The target is a protein from Pseudoclavibacter that contains a pyridoxamine 5'-phosphate oxidase N-terminal domain. Its site consists of strands bearing aliphatic and aromatic side chains, bordered by helices and loops that present arginines and exposed backbone.

Target sequence: MSVDIGELEALWGALKAATETRTPFTLGYLGTVGAAGEPRVRAVILREVDGRSGTVAFATDARTAKVQELARDPRVAITFYDPDRDVQLRLEGAGEIVRDADLRRAAWDGLGEGSKRLYDRSRVPATRVSDVVTDGLGAGEDAAFARFAWIRVAVDALDAIDLSGVEHARCLHSRRSGHWASARLVP

The starting design is a helical minibinder of 67 residues: DDDDDDLTFDQVVQIVLEYAEAVRRGDPRAERLARIIKRYYRRNYGVDLDDDEVDEIRAAFEDDEDR

Folding the sequences together gives this model.
């Protein structure tokens, strides 16, 4: 099934579907700005999409560098790729660590048990295996929830490239002052 | 060039679910399954997943299984 990259609602639909089932767009690569302004990138899992507000969201471990990076500089890019359809989609926007207690709890409650277990680990991520670095919170749901961060991205651009046909196509959808505009680009 | 591991996305989903089961059981096959997953993403996306990223994929795919 193809994705019509010229239709903004089709792109939001493809992203939404990736949160409801397993698609190649379920995994995205999130770019952030490091402490010295350098580029940083890693995989994230798409968890929520709202095309009406133009937002996407993902869960992450609050102890990771990406959370500290977003706290200092909210600029983000997220790249998705579907190798079966040969479609690339790049989002750009601003990331926010959701601090509202009710929203954060609601996001947590929406995770499956397997996902909650990602945070039931006292060992601090990205530390040396030979160093036993722990946060001292122990085990259990309260400790896991304390390690959980909910990141929401206000998307202001979707740049899509369809490589599946004889002629490649590219379309940029961008938002300024709440209004979306679309432009066909050279691929 | 790995002509016997030209996996589709649907096939890698099944490997991820097998990986999840192996991890739950402490089955040593988990290490081999993780390497297959990493190779899929390297081949199709040009990226080297670390173990934490593989575990996030596992968790997400397990959550969808329960829906």

All structures and binding changes here are computed predictions, not measurements. Each variant is made from the incumbent, the best design so far, and its mutations are carried forward only if it displaces that design.

The first variant changes Glu62 to Pro in the binder's fourth helix, where the glutamate forms a salt bridge with target Arg117. Predicted engagement falls far below that of the starting design. No reliable bound arrangement emerges, plausibly because proline both removes the charge and interrupts the helix's backbone hydrogen bonding.

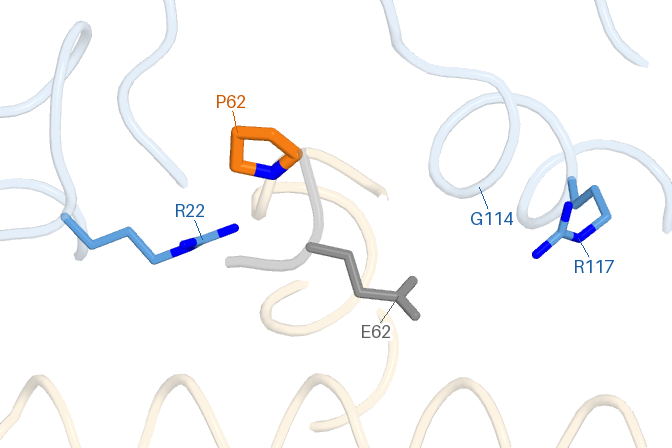
Glu62 to Pro near target Arg22, Gly114 and Arg117, with the old side chain gray, the new one orange and target residues blue. Only one of the repeated predictions is pictured each time, with dashes for its possible hydrogen bonds; the description keeps to bonds found in a majority of the models.

Tyr40 to Ile, in the third helix, is paired with Leu49 to Glu in the following loop. The tyrosine only grazes target Pro83, and the leucine target Tyr29 and Ala43. With both mutations, the binder is predicted to bind far less tightly. Its placement becomes uncertain, which such marginal contacts do not explain; either residue may support the binder's own fold.

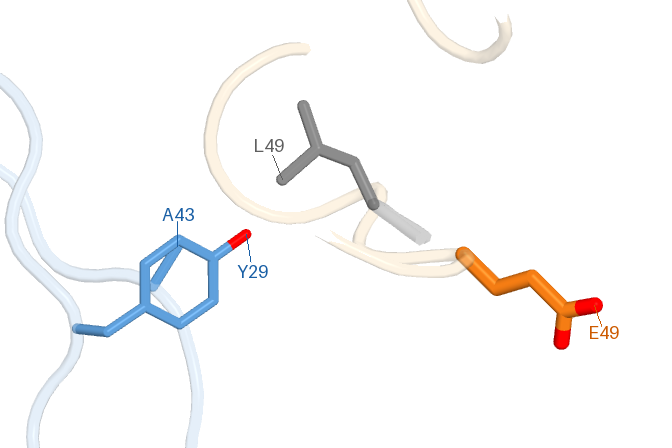
Leu49 to Glu, overlaid on the earlier design's pose, near target Tyr29 and Ala43.

Ala59 to Met enlarges a fourth-helix residue resting against target Ser115 and Leu118. Introduced into the incumbent, it produces a large loss in predicted binding. The complex has no dependable geometry, suggesting that the helix lies too close to the target to admit a long side chain.

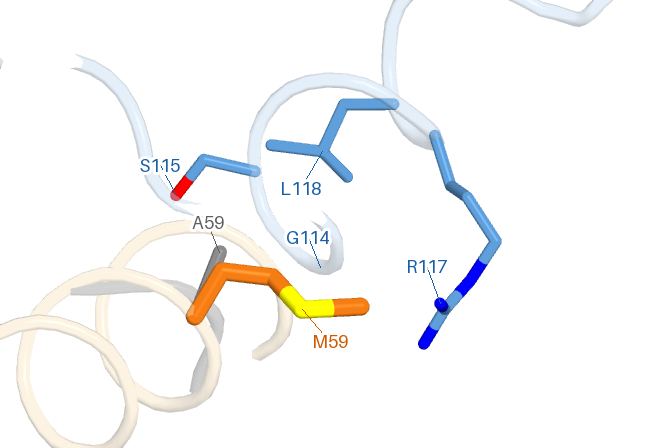
Ala59 to Met near target Gly114, Ser115, Arg117 and Leu118.

Tyr45 to His alters a third-helix residue that lies against target Tyr81 and Pro83 and hydrogen-bonds to the Tyr81 backbone. Modelled engagement improves greatly, and this variant becomes the incumbent. Histidine keeps both packing partners and gives up the backbone bond, instead touching and hydrogen-bonding to target Tyr29. The smaller ring seems to place a polar atom where that tyrosine can use it.

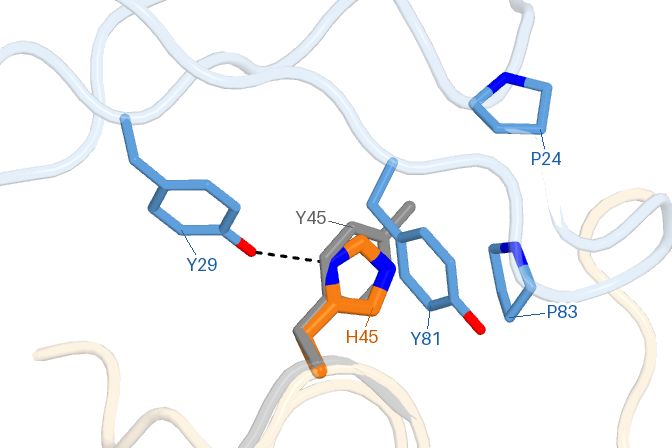
Tyr45 to His near target Pro24, Tyr29, Tyr81 and Pro83.

His45 to Leu replaces that ring, while Ile57 to Phe enlarges a fourth-helix contact with target Leu27. With this pair, the binder is expected to bind much more weakly. It finds no convincing position on the target. Leucine cannot hydrogen-bond to target Tyr29 and phenylalanine may crowd the strand, but the two effects cannot be separated.

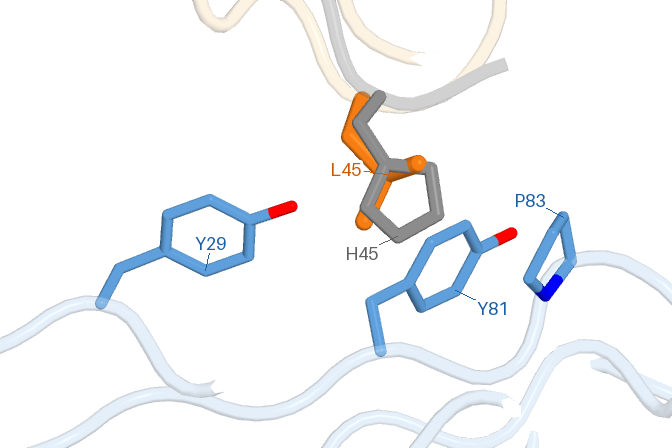
His45 to Leu near target Tyr29, Tyr81 and Pro83.

Gln14 to Glu changes a second-helix residue with no persistent target contact, and Asp64 to Gln a fourth-helix residue that leans on target Arg22. Together they produce a gain in predicted binding, and both join His45 in the new incumbent. Glu14 still makes no lasting contact, whereas Gln64 hydrogen-bonds to the backbone of target Ala18, Thr21 and Arg22 and nestles against Glu20, Thr21 and Arg22. Elsewhere, binder Arg58 and Ala59 gain hydrogen bonds, Arg67 loses one, and Asp63 loses some packing. Glutamine's longer reach and donor amide are the likelier cause, although the mutation is not tested alone.

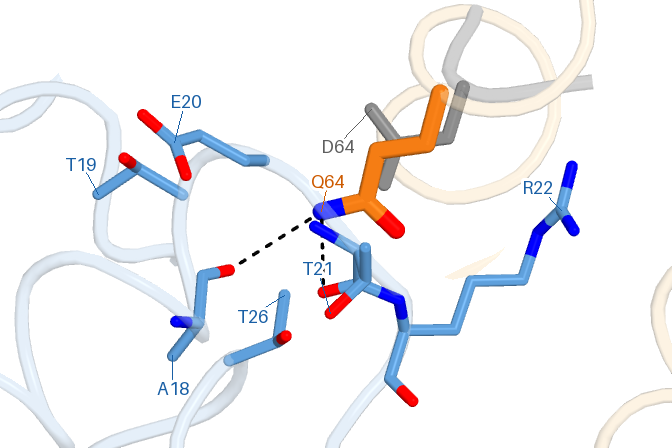
Asp64 to Gln near target Ala18, Glu20, Thr21 and Arg22.

His45 to Tyr restores the original residue in place of the ring contacting target Tyr29, Tyr81 and Pro83. Computed engagement is reduced relative to the incumbent. The tyrosine bonds to the backbone of target Pro24 and Tyr81 but loses Tyr29, which appears to be the more valuable partner.

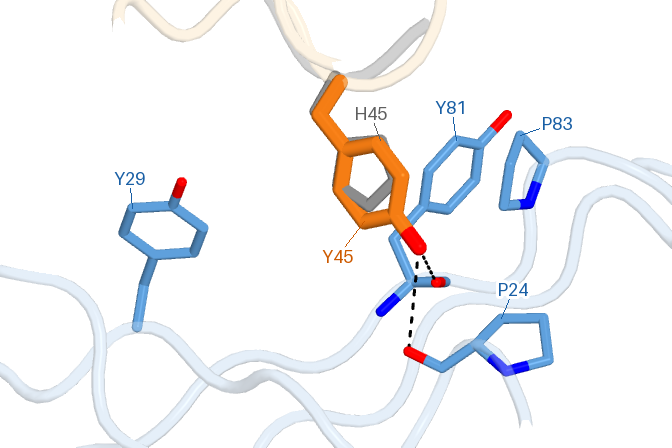
His45 to Tyr near target Pro24, Tyr29, Tyr81 and Pro83.

Phe9 to Tyr is combined with Asp63 to Glu. Phe9, in the second helix, covers target Arg22, Thr23 and Pro24; Asp63, in the fourth, pairs with target Arg47 and hydrogen-bonds to Ser115 and the Gly112 backbone. With these mutations, the binder is predicted to bind far less tightly. Both new residues keep the old contacts and even add to them, but binder Asp55 and Arg58 lose theirs. The extra bulk may displace the fourth helix, though the local contacts do not account for so large a loss.

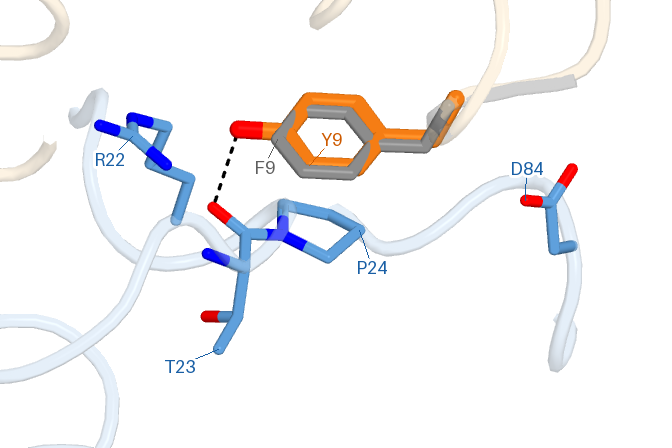
Phe9 to Tyr near target Arg22, Thr23, Pro24 and Asp84.

His45 to Tyr and Gln64 to Asp replace the residues bonded, respectively, to target Tyr29 and to the backbone around target Thr21. Introduced into the incumbent, they produce a large loss in modelled binding. Those bonds disappear, although both positions retain some packing. The loss exceeds that from Tyr45 alone, supporting a role for the Gln64 amide, which can donate to backbone carbonyls as a carboxylate cannot.

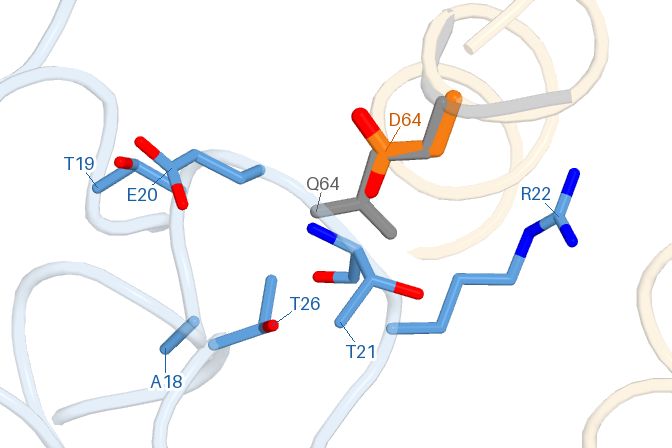
Gln64 to Asp near target Ala18, Glu20, Thr21 and Arg22.

Phe9 to Trp enlarges the ring over target Arg22, Thr23 and Pro24, while Gln64 to Asp again replaces the backbone-binding amide. Predicted engagement is reduced. Trp9 trades a backbone-mediated bond with target Asp84 for a bond to the Arg22 backbone, and Asp64 forms a salt bridge with that arginine. These additions apparently fail to repay the lost bonds, though neither mutation is isolated.

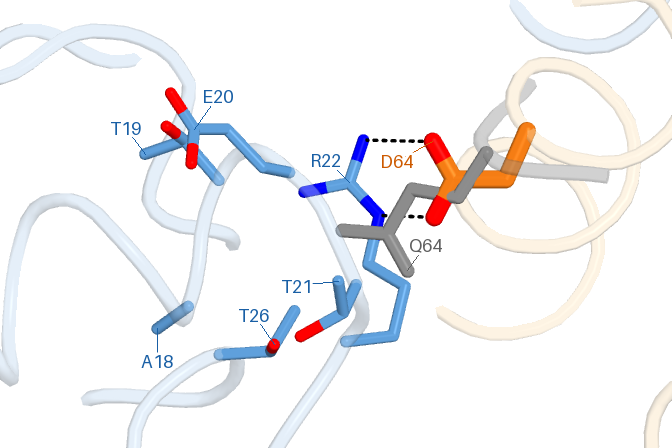
Gln64 to Asp beside target Ala18, Thr21, Arg22 and Thr26.

Glu53 to Asn shortens and neutralizes a fourth-helix residue that touches target Ala43 and bonds to its backbone. With it, the binder is expected to bind about as tightly, and the incumbent stays. Asn53 merely brushes that alanine, and binder Glu56 and Arg58 also lose contacts, so these interactions seem to contribute little on balance.

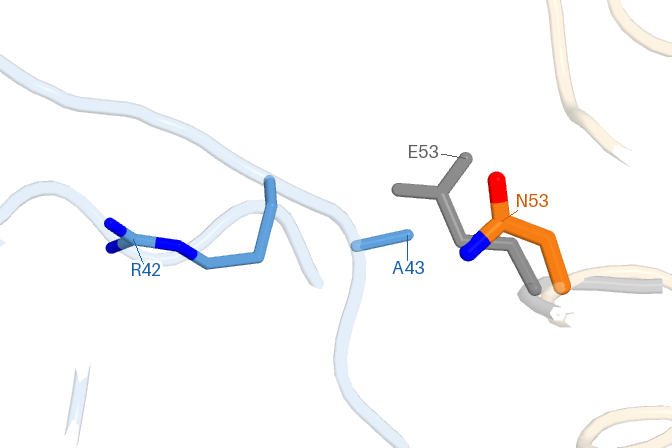
Glu53 to Asn near target Arg42 and Ala43.

Phe9 to Tyr, over target Arg22 to Pro24, is now joined by Ala59 to Lys, against target Ser115 and Leu118. The pair produces a large loss in computed binding. No trustworthy complex results. Lysine may be too long for the space and would bring positive charge near target Arg47, but Tyr9 may share the responsibility.

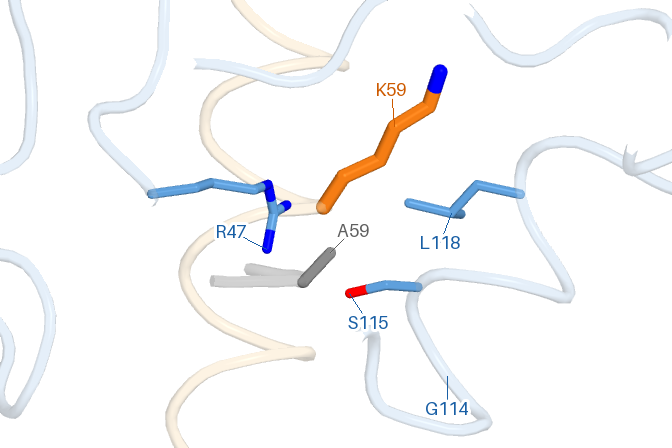
Ala59 to Lys near target Arg47, Gly114, Ser115 and Leu118.

Arg58 to Gln and Asp63 to Ser remove opposite charges from the fourth helix. Arg58 bonds to the backbone of target Gly114 while lying near the like-charged Arg117, and Asp63 engages target Arg47, Gly112 and Ser115. Modelled engagement is lower than the incumbent's. Gln58 has no stable contact and Ser63 scarcely reaches target Arg47. Losing the aspartate's network probably outweighs any relief of repulsion.

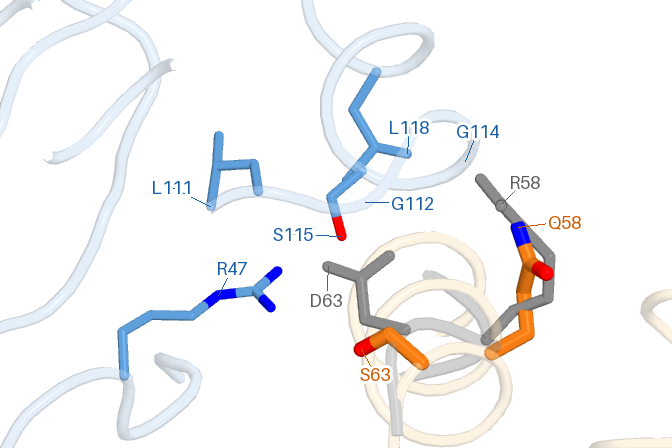
Asp63 to Ser and Arg58 to Gln near target Arg47, Gly112, Gly114 and Ser115.

Val47 to Ile enlarges a loop contact with target Tyr29, and Glu53 to Asp shortens the residue bonded to target Ala43. With both, predicted binding is about as tight as before, and neither is kept. Ile47 preserves its packing while Asp53 nearly loses touch, again suggesting that the bond to target Ala43 is dispensable.

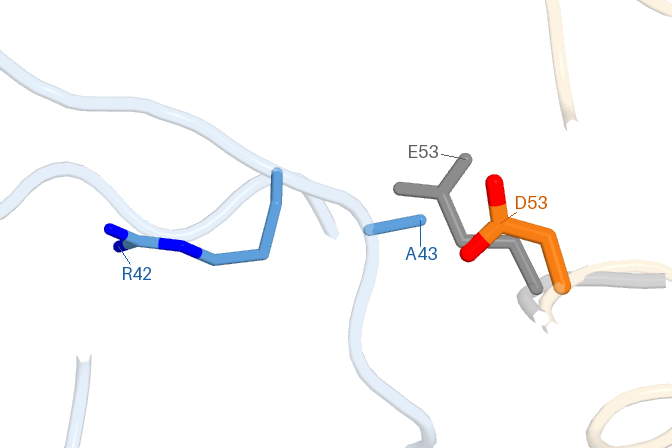
Glu53 to Asp near target Arg42 and Ala43.

Arg58 to His and Ala59 to Ser alter neighbours that contact target Gly114, Ser115 and Leu118. Introduced into the incumbent, they produce a large loss in predicted binding. Ser59 retains the alanine's contacts, but His58 holds none steadily, and binder Asp55 and Glu56 leave target Leu118. This part of the helix may sit less well, through either mutation.

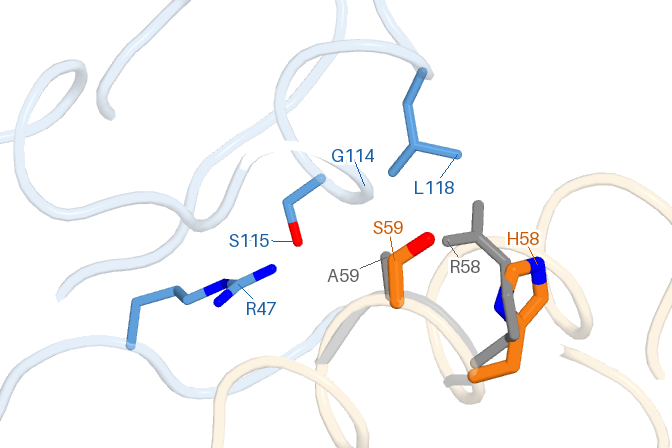
Ala59 to Ser and Arg58 to His near target Arg47, Gly114, Ser115 and Leu118.

Glu56 to Val makes a fourth-helix contact with target Leu118 hydrophobic. Computed engagement is reduced. Valine keeps that partner and adds target Ile45, so the contacts do not explain the result. Its lower helix propensity, or the removal of negative charge near an arginine-rich surface, could be responsible.

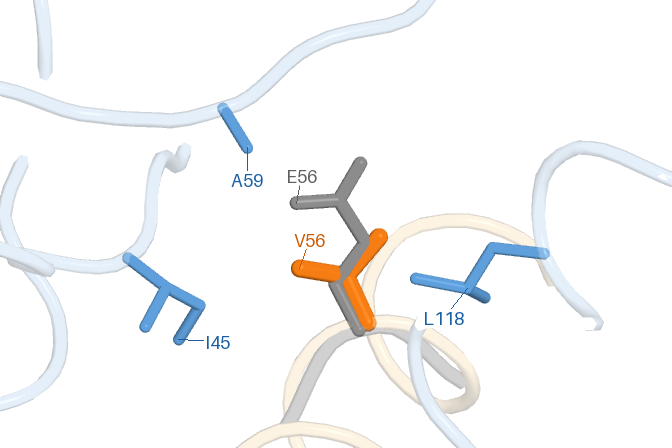
Glu56 to Val near the target's Ile45, Ala59 and Leu118.

Glu53 to Tyr puts an aromatic ring in place of the acid bonded to the backbone of target Ala43. With it, the binder is predicted to bind less tightly. Tyr53 lies against target Arg42 and Ala43 without that bond, and binder Asp55 and Arg58 lose contacts. Because asparagine and aspartate are tolerated here, bulk is a likelier cause than the missing bond or charge.

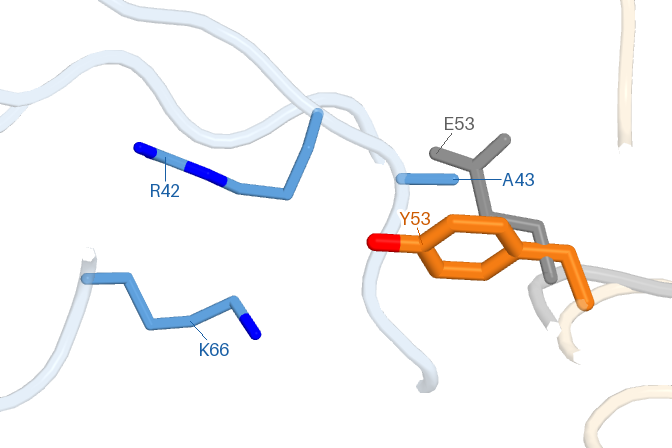
Glu53 to Tyr near target Arg42, Ala43 and Lys66.

His45 to Tyr, at the contact with target Tyr29, is combined with Glu65 to Asp, a fourth-helix position resting on target Arg22. The combination produces a loss in modelled binding. Asp65 gains a salt bridge with that arginine, but Tyr45 loses target Tyr29 and binder Tyr41 leaves target Leu27. The result resembles that of Tyr45 alone, suggesting that the salt bridge offers little compensation.

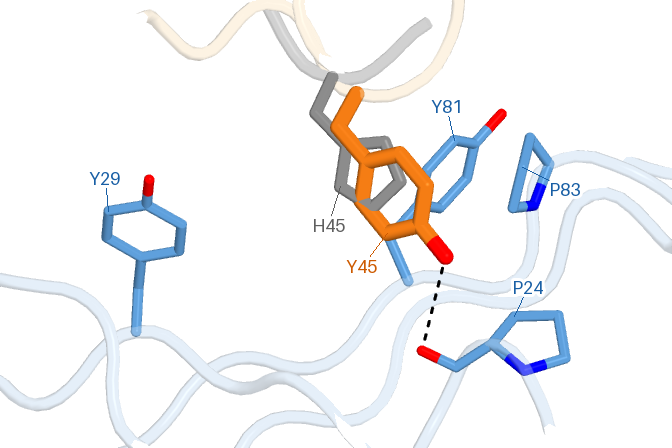
His45 to Tyr beside target Pro24, Tyr29, Tyr81 and Pro83.

The best design overall carries Gln14 to Glu, Tyr45 to His and Asp64 to Gln. It is predicted to bind far better than the starting design, and its interface is modelled with confidence.

Final sequence: DDDDDDLTFDQVVEIVLEYAEAVRRGDPRAERLARIIKRYYRRNHGVDLDDDEVDEIRAAFEDQEDR

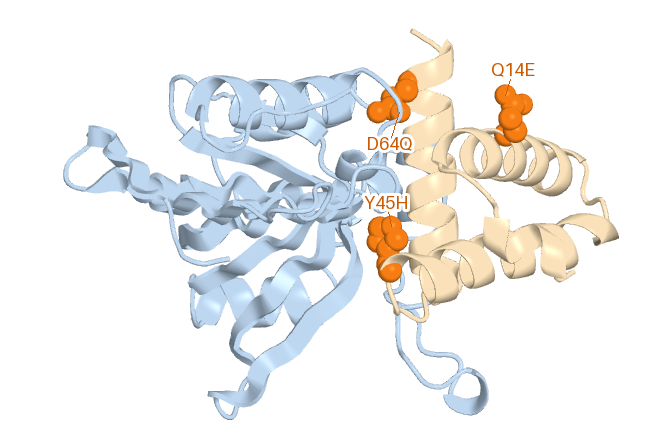
The final complex, with the target pale blue, the binder pale orange and the side chains that differ from the start as orange spheres.

Against this target, the predictions favor polar side chains of well-matched reach. The clearest are histidine at binder position 45, which meets target Tyr29 while staying against Tyr81 and Pro83, and glutamine at position 64, which bonds to the target backbone at Ala18, Thr21 and Arg22. They also favor a small alanine at position 59, facing target Ser115 and Leu118, and glutamate over valine at position 56. On the weaker evidence of paired mutations, they favor keeping Asp63 opposite target Arg47, Phe9 over target Arg22 to Pro24, and Arg58 beside target Gly114. Binder position 53 accepts shorter polar residues, and position 47 appears to accept valine or isoleucine.

The predictions disfavor proline at position 62 in the binder's fourth helix, long side chains at 59, tyrosine at 53 and a return to tyrosine at 45. Added packing or a new salt bridge does not by itself signal better predicted binding, particularly when the hydrogen bonds of His45 or Gln64 are given up.